User: I have a target and a 77-residue minibinder to improve, and I want to learn which changes help.
Target, a DinB superfamily protein from an unclassified Planctomycetota: MNAKDVLRADLSRAHMMLKMLLGDLSDEDLLLRAVPGCNHLAWQLGHLIATEHQVGEMIEEGAMPMLPAGFIDQHGDDTASLDDPDAFLSKEAYLELYEKQRETFLGMLDRIEEARLDEPSPERMKRLAPNIGEMFHLMGSHELNHVGQITPVRRKLGKPIVM
Starting binder: SRYLRFARRLQRLHFLLYNGNYEEMLRAIDDPDNAPAIEFLRDIGMPNAEAYLKESDDPDAPEVLRRLREFRGFRRF

This is the structural model for those sequences.
């Protein structure tokens, strides 16, 4: 199994876990904060989508699908405290956006030459992802961080912990 | 591969943090093999991690919070 196969498997597994744990949650459930001050899942989904878009654009400028106008700013630090349902999208809308970003991101992984995976990343990414291969890995690890935050929401709702 | 080891360690750290097993979290912070994953958690997940730790009744939560804030990790130079 080569590096691309491992990176693809990790990205795909993380995304499958995300969708599985969100499956029976409503749009209202996405706005629940498991503890005071934490980010709710709607914001987290938008943040994940925005981050993958930006990282994909760092790897290949112009490759990633367009996001709705203002989407990145709508899921930044200044909006993390908002609870208004009208400030966020439905679960279905978030998942549709994420599917398009992820499909394109995996397509980039398929096309990229293996030697490029060892090339240095852009300077702003070097602390978290020193090379291009680690930028692909980072999106899976980043998604798993947020997958880990779905379980406390499910527990608060009295829903089964799906595994 | 190194990607799989990192992912497994990070997944375990997320589990310990978000399910409130802070005694084991302290042991995990002490394990030098977890340093890259701890550094990642600190840099990417810290605002949410702080919220969970501050709201926890677990007597180890304040020390976990302190250790994460002060974590220096492995230097890369």
């Amino acid at each position: 199994m080569n590096a691309k196969d491992v990176l693809r498997a990790d990205l795909s597994r993380a995304h499958m876990m995300l969708k599985m744990l969100l499956g029976d949650l409503s749009d209202e459930d996405l706005l629940l904060r498991a503890v005071p001050g934490c980010n709710h899942l709607a914001w987290q989904l938008g943040h994940l989508i925005a981050t993958e878009h930006q990282v994909g654009e760092m790897i290949e400028e112009g490759a990633m699908p367009m996001l709705p106008a203002g989407f990145i700013d709508q899921h930044g630090d200044d909006t993390a405290s908002l609870d208004d349902p009208d400030a966020f999208l439905s679960k279905e809308a978030y998942l549709e956006l994420y599917e398009k970003q992820r499909e394109t991101f995996l397509g980039m992984l398929d096309r990229i030459e293996e030697a490029r995976l060892d090339e240095p990343s852009p300077e702003r990414m070097k602390r978290l992802a020193p090379n291009i291969g680690e930028m692909f890995h980072l999106m899976g690890s980043h998604e798993l961080n947020h997958v880990g935050q779905i379980t406390p929401v499910r527990r608060k709702l009295g829903k089964p912990i799906v595994m | 591969s190194r990607y799989l080891r990192f992912a497994r360690r990070l997944q375990r750290l997320h589990f310990l943090l978000y399910n409130g097993n802070y005694e084991e979290m302290l042991r995990a912070i002490d394990d030098p093999d977890n340093a890259p994953a701890i550094e990642f958690l600190r840099d990417i997940g810290m605002p949410n991690a702080e919220a969970y730790l501050k709201e926890s009744d677990d007597p180890d939560a304040p020390e976990v919070l302190r250790r994460l804030r002060e974590f220096r990790g492995f230097r890369r130079f």
Where does the binder sit?

Expert: Two of its helices do the work. Helix 1 runs along target helices, from Val6, Leu7 and Asp10 to the stretch between Glu134 and Arg155. Helix 3 covers Arg127 and Leu128 at one end and the target loop Ala34 to Asn39 at the other. Everything here, structures and outcomes alike, is computed; none of it has been measured in an assay.

User: Take helix 3 first. What about aspartate 43 to tryptophan?

Expert: Asp43 forms a salt bridge with the target's Arg127. Replacing it is predicted to be tolerated, with affinity about unchanged, so the starting design remains the parent. Trp43 rests on the target's Leu128 instead. The likely reading is an even trade: a charge pair lost, a nonpolar contact gained.

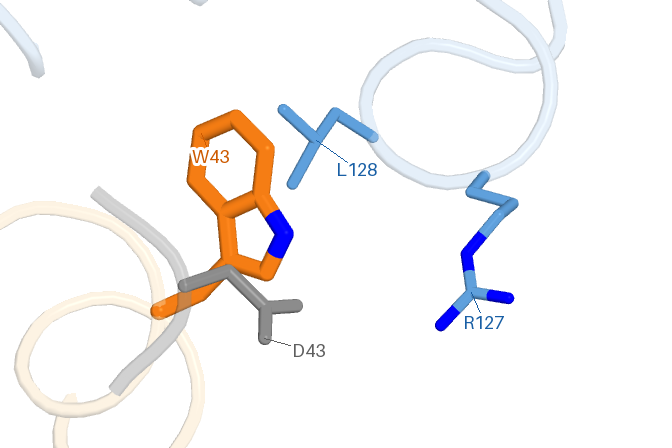
Aspartate 43 (gray) to tryptophan (orange), with the target's Arg127 and Leu128 in blue. Dashes in these pictures mark polar contacts in a single prediction; some don't hold up in repeat predictions, and the text doesn't count them.

User: And on helix 1, asparagine 19 to phenylalanine?

Expert: Asn19 hydrogen-bonds to the target's Arg155. The mutation is predicted to be tolerated, neither raising nor lowering affinity noticeably, and the parent stays. Phe19 lies against Thr151 and Arg155 of the target, so contact probably makes up for the lost hydrogen bond. Elsewhere, Phe6 and Leu10 each lose a contact.

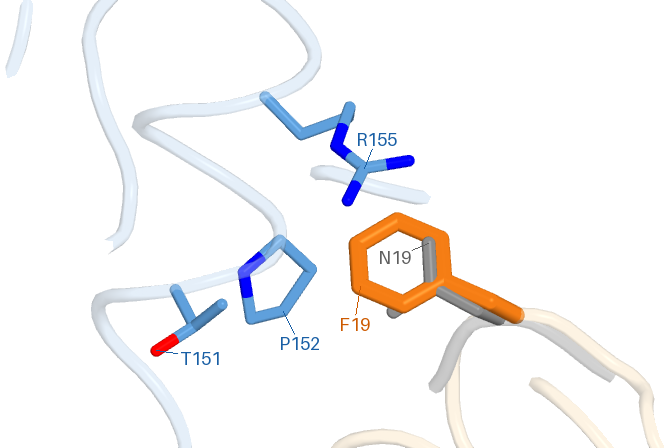
Asparagine 19 to phenylalanine, near the target's Thr151, Pro152 and Arg155.

User: Next, alanine 7 to serine, a small change on helix 1.

Expert: Ala7 has no steady contact with the target, though its neighbors do. With serine there, the candidate is predicted to bind far better, and it becomes the new parent. Ser7 hydrogen-bonds to the target's Asp10 and His137, which alanine's side chain cannot do. Tyr3 also gains a backbone hydrogen bond to His137, and Leu4 a contact with Asp10. A small polar group probably suits these polar neighbors.

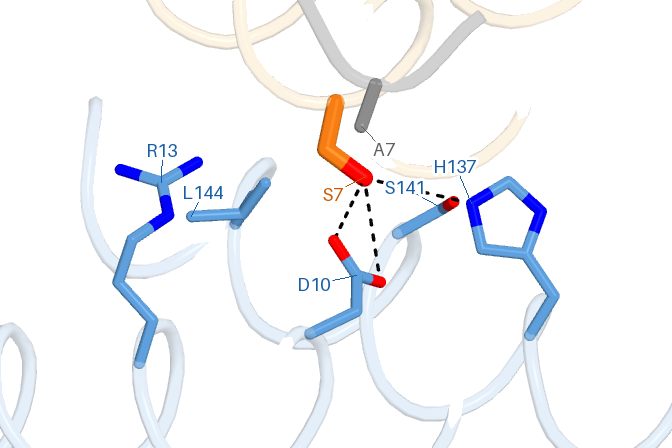
Alanine 7 to serine, with the target's Asp10, His137 and nearby residues.

User: With Ser7 in place, how about asparagine 48 to leucine on helix 3?

Expert: Asn48 sits against the target's Cys38 and Gln149, with hydrogen bonds to Gln149 and to the backbone of Asn39. Predicted affinity falls with leucine, and the Ser7 parent is kept. Leu48 still touches Cys38 and Gln149 but cannot hydrogen-bond through its side chain, which probably costs more than its greasier surface returns.

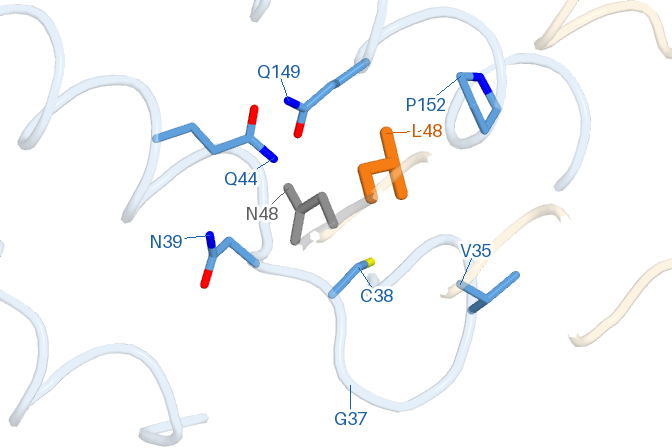
Asparagine 48 to leucine, beside the target's Cys38, Asn39 and Gln149.

User: Back to position 19. Does asparagine 19 to aspartate do anything?

Expert: In this parent, Asn19 touches the target's Thr151 and hydrogen-bonds to Arg155. Aspartate is predicted to be tolerated, with no clear change in affinity, so the parent stands. Asp19 makes a salt bridge with Arg155. Perhaps the charge pair merely replaces what asparagine already provided.

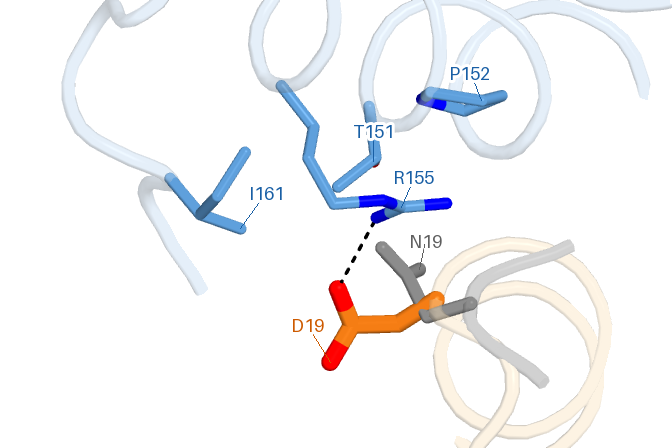
Asparagine 19 to aspartate, with the target's Thr151 and Arg155.

User: Now tyrosine 52 to aspartate, on helix 3.

Expert: Tyr52 is surrounded by the target's Ala34, Val35, Cys38 and Pro152. Aspartate is predicted to be severely damaging, and the parent is unchanged. The model no longer places the complex with any certainty, so no new contacts can be read. A small, charged side chain probably suits this largely nonpolar pocket badly.

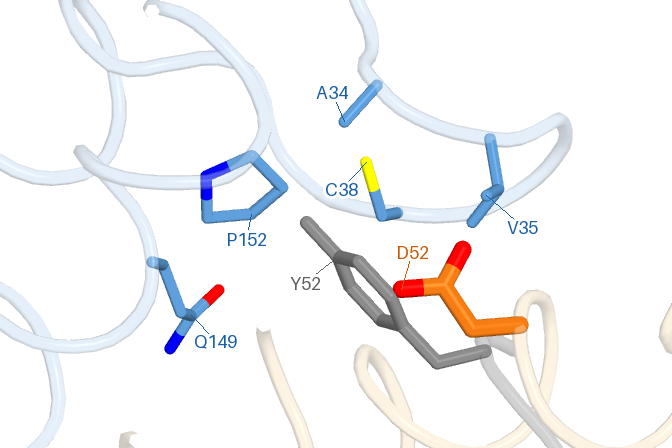
Tyrosine 52 to aspartate, at the target's Ala34, Val35, Cys38 and Pro152.

User: Would a long, positive side chain do there? Tyrosine 52 to arginine.

Expert: The same four target residues are at stake. This candidate is predicted to bind far worse, and the parent holds. Again the modelled placement is unreliable. Arginine is longer than aspartate and of opposite charge, so charge itself is the likelier problem than its sign.

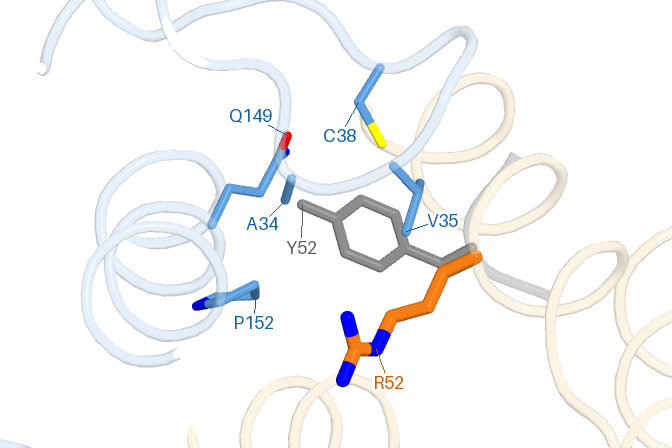
Tyrosine 52 to arginine, at the target's Ala34, Val35, Cys38 and Pro152.

User: What about a residue off the interface, arginine 69 to glutamate on helix 4?

Expert: Arg69 has no steady contact with the target. Even so, the mutation is predicted to be advantageous, and the candidate carrying Ser7 and Glu69 becomes the parent. Glu69 doesn't touch the target either. Tyr18 gains a hydrogen bond to the target's Asn145, but nothing links that clearly to position 69, so the contacts leave the gain unexplained.

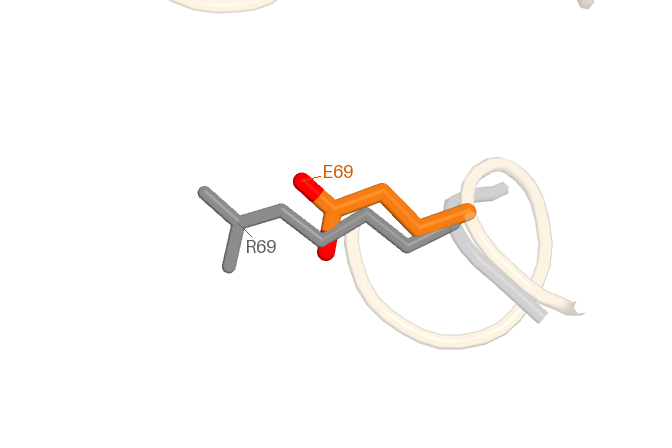
Arginine 69 to glutamate, on binder helix 4, with no target residue close by.

User: On that parent, isoleucine 44 to leucine?

Expert: Ile44, on helix 3, packs against the target's Leu128. Its close relative is predicted to bind worse, so Ile44 stays. Leu44 gives up Leu128 for His142, and its backbone hydrogen-bonds to Asn145; His14 loses touch with Leu144. The two side chains are equally greasy, so the difference probably lies in shape.

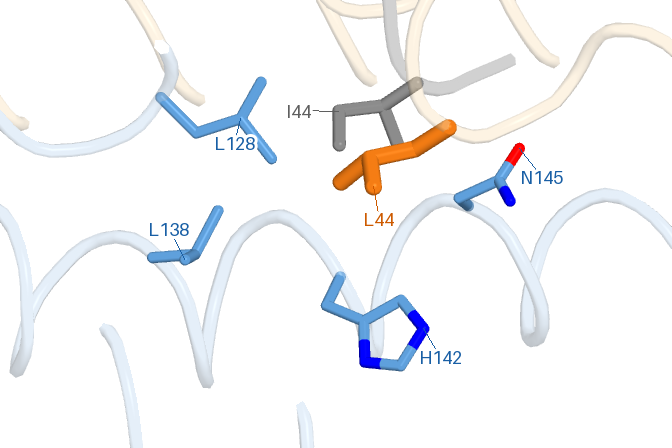
Isoleucine 44 to leucine, near the target's Leu128, His142 and Asn145.

User: And phenylalanine 15 to tyrosine, on helix 1?

Expert: Phe15 reaches the target's Met163. Adding a hydroxyl is predicted to be tolerated, with affinity holding steady, and the parent is retained. Tyr15 keeps only a faint contact with Met163. That contact probably matters little.

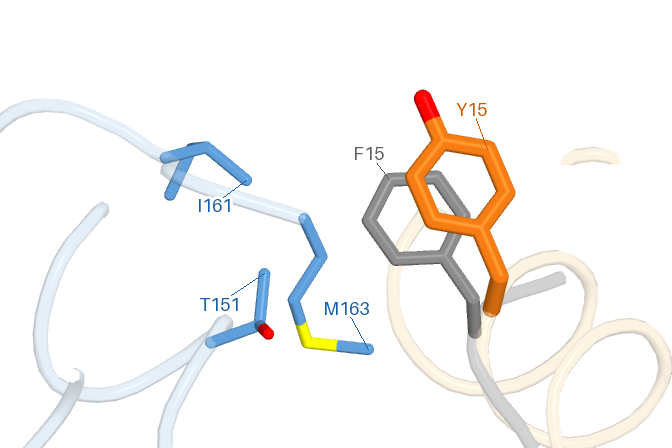
Phenylalanine 15 to tyrosine, with the target's Met163 nearby.

User: Does tyrosine 52 to arginine fare differently now that Glu69 is present?

Expert: Tyr52 still fills the pocket of Ala34, Val35, Cys38 and Pro152. Predicted affinity again decreases greatly, and the parent remains. The complex can't be placed reliably this time either, so Glu69 offers no rescue, and the mismatch between charge and a nonpolar pocket remains the likely cause.

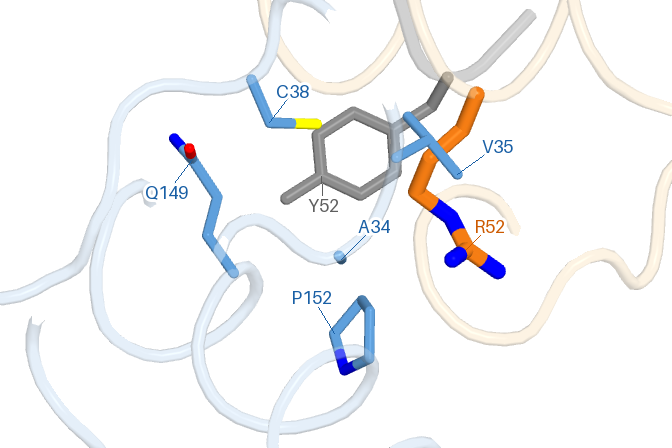
Tyrosine 52 to arginine in the parent with Glu69, at the target's Ala34, Val35, Cys38 and Pro152.

User: Asparagine 19 to glutamate, then, one carbon longer than aspartate?

Expert: Asn19 now hydrogen-bonds to both Thr151 and Arg155 of the target. Glutamate is predicted to be damaging, and Asn19 is kept. Glu19 does form a salt bridge with Arg155 and touches Thr151. Since aspartate forms that salt bridge without a loss, the extra length may be what hurts.

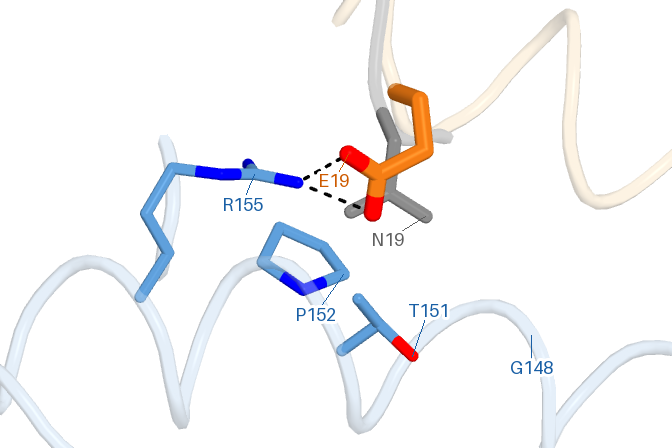
Asparagine 19 to glutamate, with the target's Thr151 and Arg155.

User: At the start of helix 1, tyrosine 3 to arginine?

Expert: Tyr3 packs against the target's Val6, Leu7 and His137. The candidate is predicted to bind worse, so the parent is unchanged. Arg3 keeps His137 and gains a salt bridge with Glu134, but loses Val6 and Leu7. The new charge pair apparently doesn't repay the lost nonpolar contact.

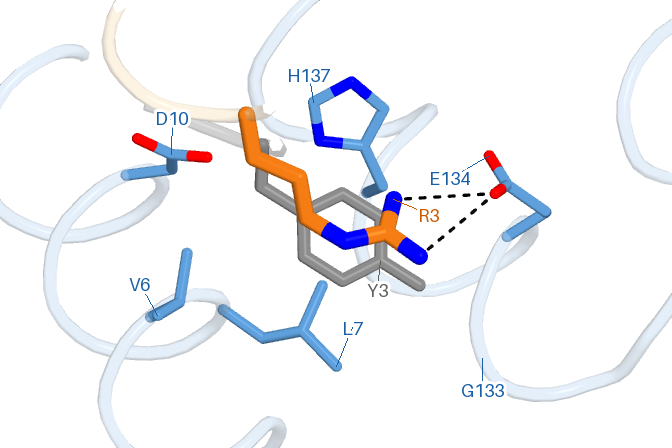
Tyrosine 3 to arginine, among the target's Val6, Leu7, Glu134 and His137.

User: Isoleucine 44 to lysine?

Expert: That puts a charge where Ile44 meets the target's Leu128. Predicted affinity drops steeply, and the parent stands. Lys44 finds no steady partner, and the whole binder settles differently on the target; among other changes, Ser7 loses its hydrogen bond to Asp10. A charged side chain is probably a poor match for Leu128.

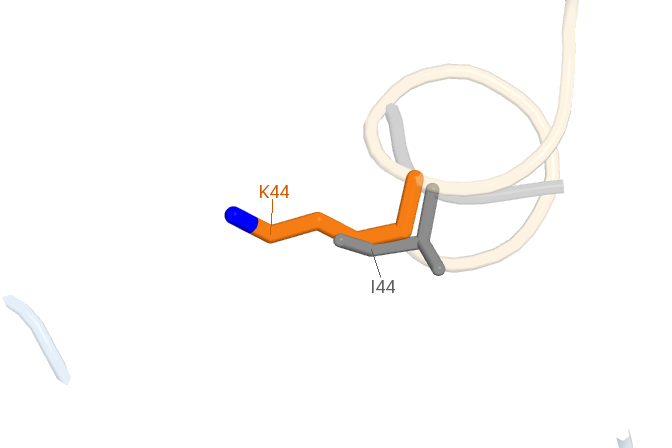
Isoleucine 44 to lysine, with no target residue close enough to show.

User: Phenylalanine 6 to serine, on helix 1?

Expert: Phe6 lies against the target's His137. Its loss is predicted to be highly damaging, so Phe6 remains. Ser6 hardly reaches His137, and Tyr3 and Leu4 both lose Val6. Serine is probably too small and polar to replace the ring.

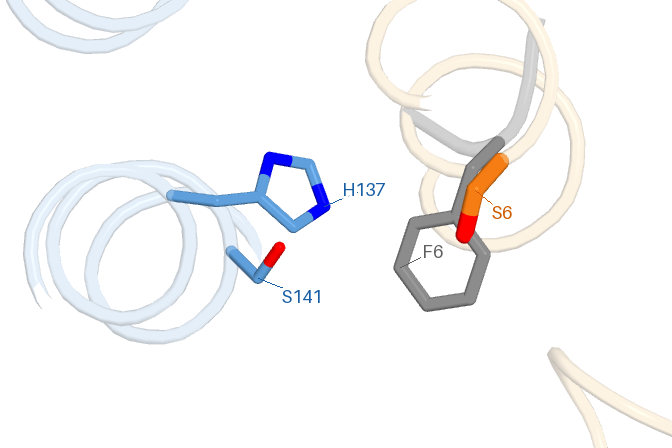
Phenylalanine 6 to serine, near the target's His137 and Ser141.

User: One more charge in the pocket: tyrosine 52 to glutamate?

Expert: Once more Ala34, Val35, Cys38 and Pro152 are the neighbors. Glutamate is predicted to bind worse, though the fall is smaller than with aspartate or arginine; the parent holds. Glu52 retains only Pro152, and Ile44 loses Leu128. Charge again seems unsuited here.

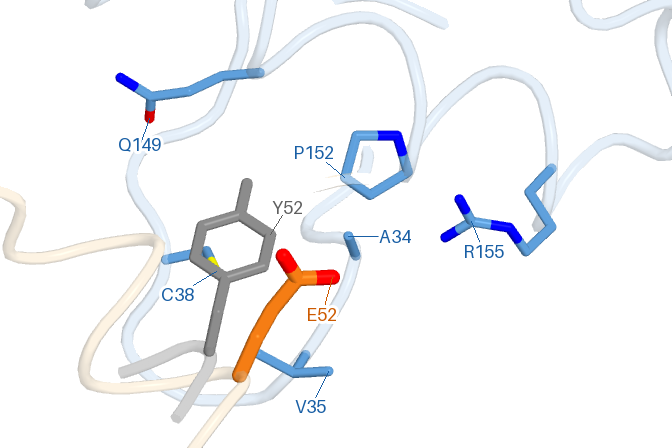
Tyrosine 52 to glutamate, with the target's Ala34, Val35, Cys38 and Pro152.

User: Histidine 14 to valine, in the middle of helix 1?

Expert: His14 touches the target's Leu144 and Asn145 and hydrogen-bonds to the backbone of both. Despite that, valine is predicted to be highly advantageous, and the candidate with Ser7, Glu69 and Val14 is the new parent. Val14 rests on Gly148, while Phe15 gains Met17, Gly148 and Thr151. Tyr18 loses its hydrogen bond to Asn145. A compact nonpolar side chain may simply fit better beside glycine.

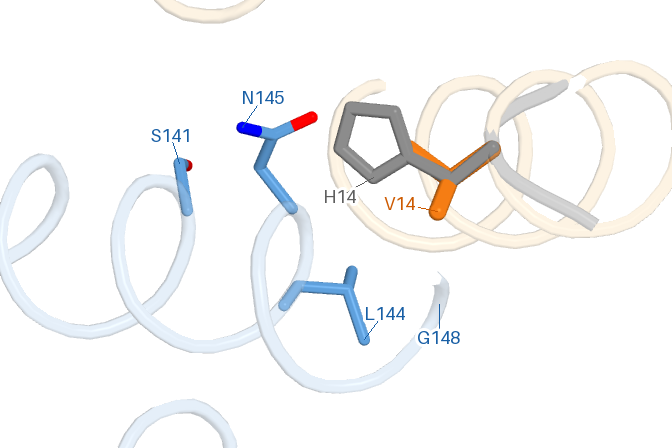
Histidine 14 to valine, with the target's Leu144, Asn145 and Gly148.

User: Does tyrosine 52 need its hydroxyl? Try tyrosine 52 to phenylalanine.

Expert: It has the same four target neighbors as before. Phenylalanine is predicted to be tolerated, at about the parent's affinity, so Tyr52 stays. Phe52 keeps Ala34, Val35 and Pro152 but not Cys38. The ring probably matters more than the hydroxyl. At the binder's far end, Arg76 also pairs with the target's Asp77, without a visible benefit.

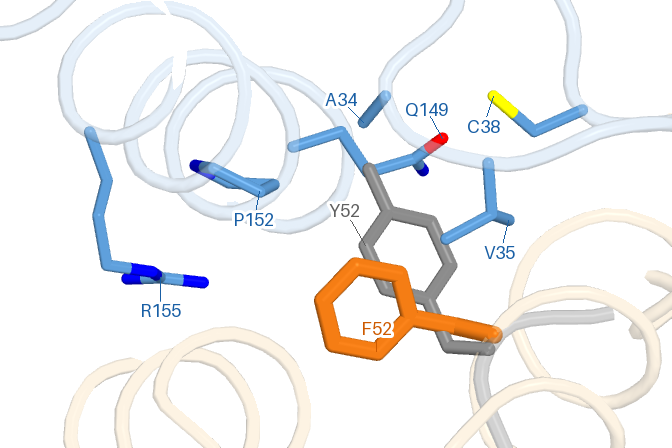
Tyrosine 52 to phenylalanine, at the target's Ala34, Val35, Cys38 and Pro152.

User: And glutamate 55 to aspartate, at the edge of that loop?

Expert: Glu55 lies against the target's Val35 and Pro36. The shorter acid is predicted to be neutral, and the parent is kept. Asp55 touches the same two residues, which probably explains why so little changes.

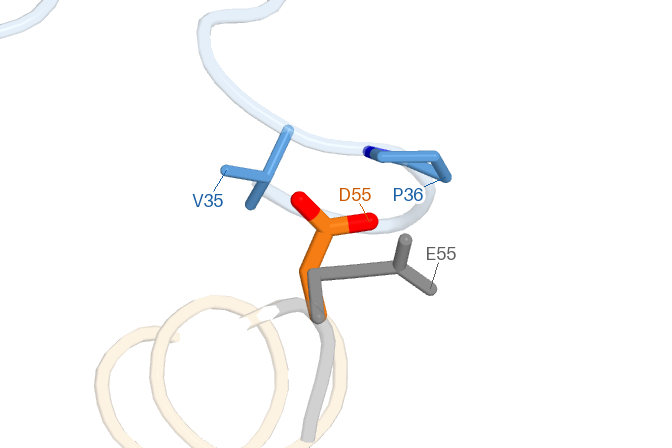
Glutamate 55 to aspartate, beside the target's Val35 and Pro36.

User: Which design comes out best overall?

Expert: The parent with serine 7, glutamate 69 and valine 14, which is predicted to bind far better than the starting design.
Best design: SRYLRFSRRLQRLVFLLYNGNYEEMLRAIDDPDNAPAIEFLRDIGMPNAEAYLKESDDPDAPEVLRRLEEFRGFRRF

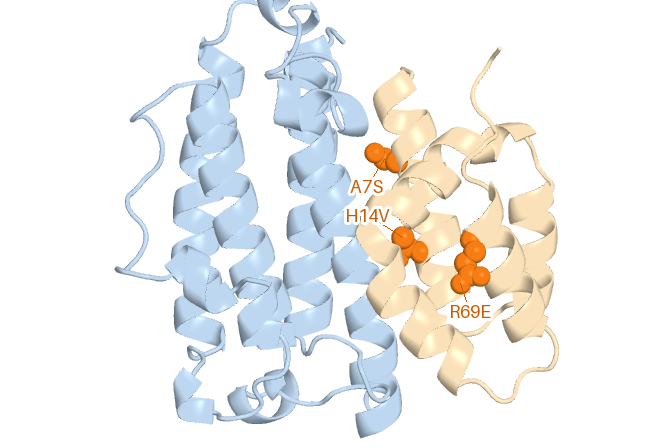
The whole complex, target pale blue and binder pale orange, with the side chains that differ from the start as orange spheres.

User: So what does this target want from a binder?

Expert: The predictions favor a nonpolar, well-shaped surface with a few well-placed polar groups.

On helix 1, keep aromatic rings at 3 and 6, against Val6, Leu7 and His137; arginine at 3 and serine at 6 both cost predicted affinity. Position 7 favors a small hydroxyl that can reach Asp10 and His137. Position 14 favors compact, nonpolar valine over histidine beside Gly148, though no other side chain is tested there. At 19, near Arg155, asparagine, aspartate and phenylalanine are about equal, while glutamate is worse.

On helix 3, position 52 needs an aromatic ring for the pocket of Ala34, Val35, Cys38 and Pro152: tyrosine and phenylalanine serve equally, and all three charged residues tried there fail. Position 44 favors isoleucine against Leu128; leucine is worse and lysine much worse. Position 48 favors asparagine, which can hydrogen-bond to Asn39 and Gln149. Positions 43 and 55 are more forgiving, at least to the single change tried at each.

Avoid charge in nonpolar pockets, and don't assume that a new salt bridge pays for lost packing. Nor does counting contacts settle everything: glutamate 69 helps in the predictions without touching the target, for reasons the contacts don't show.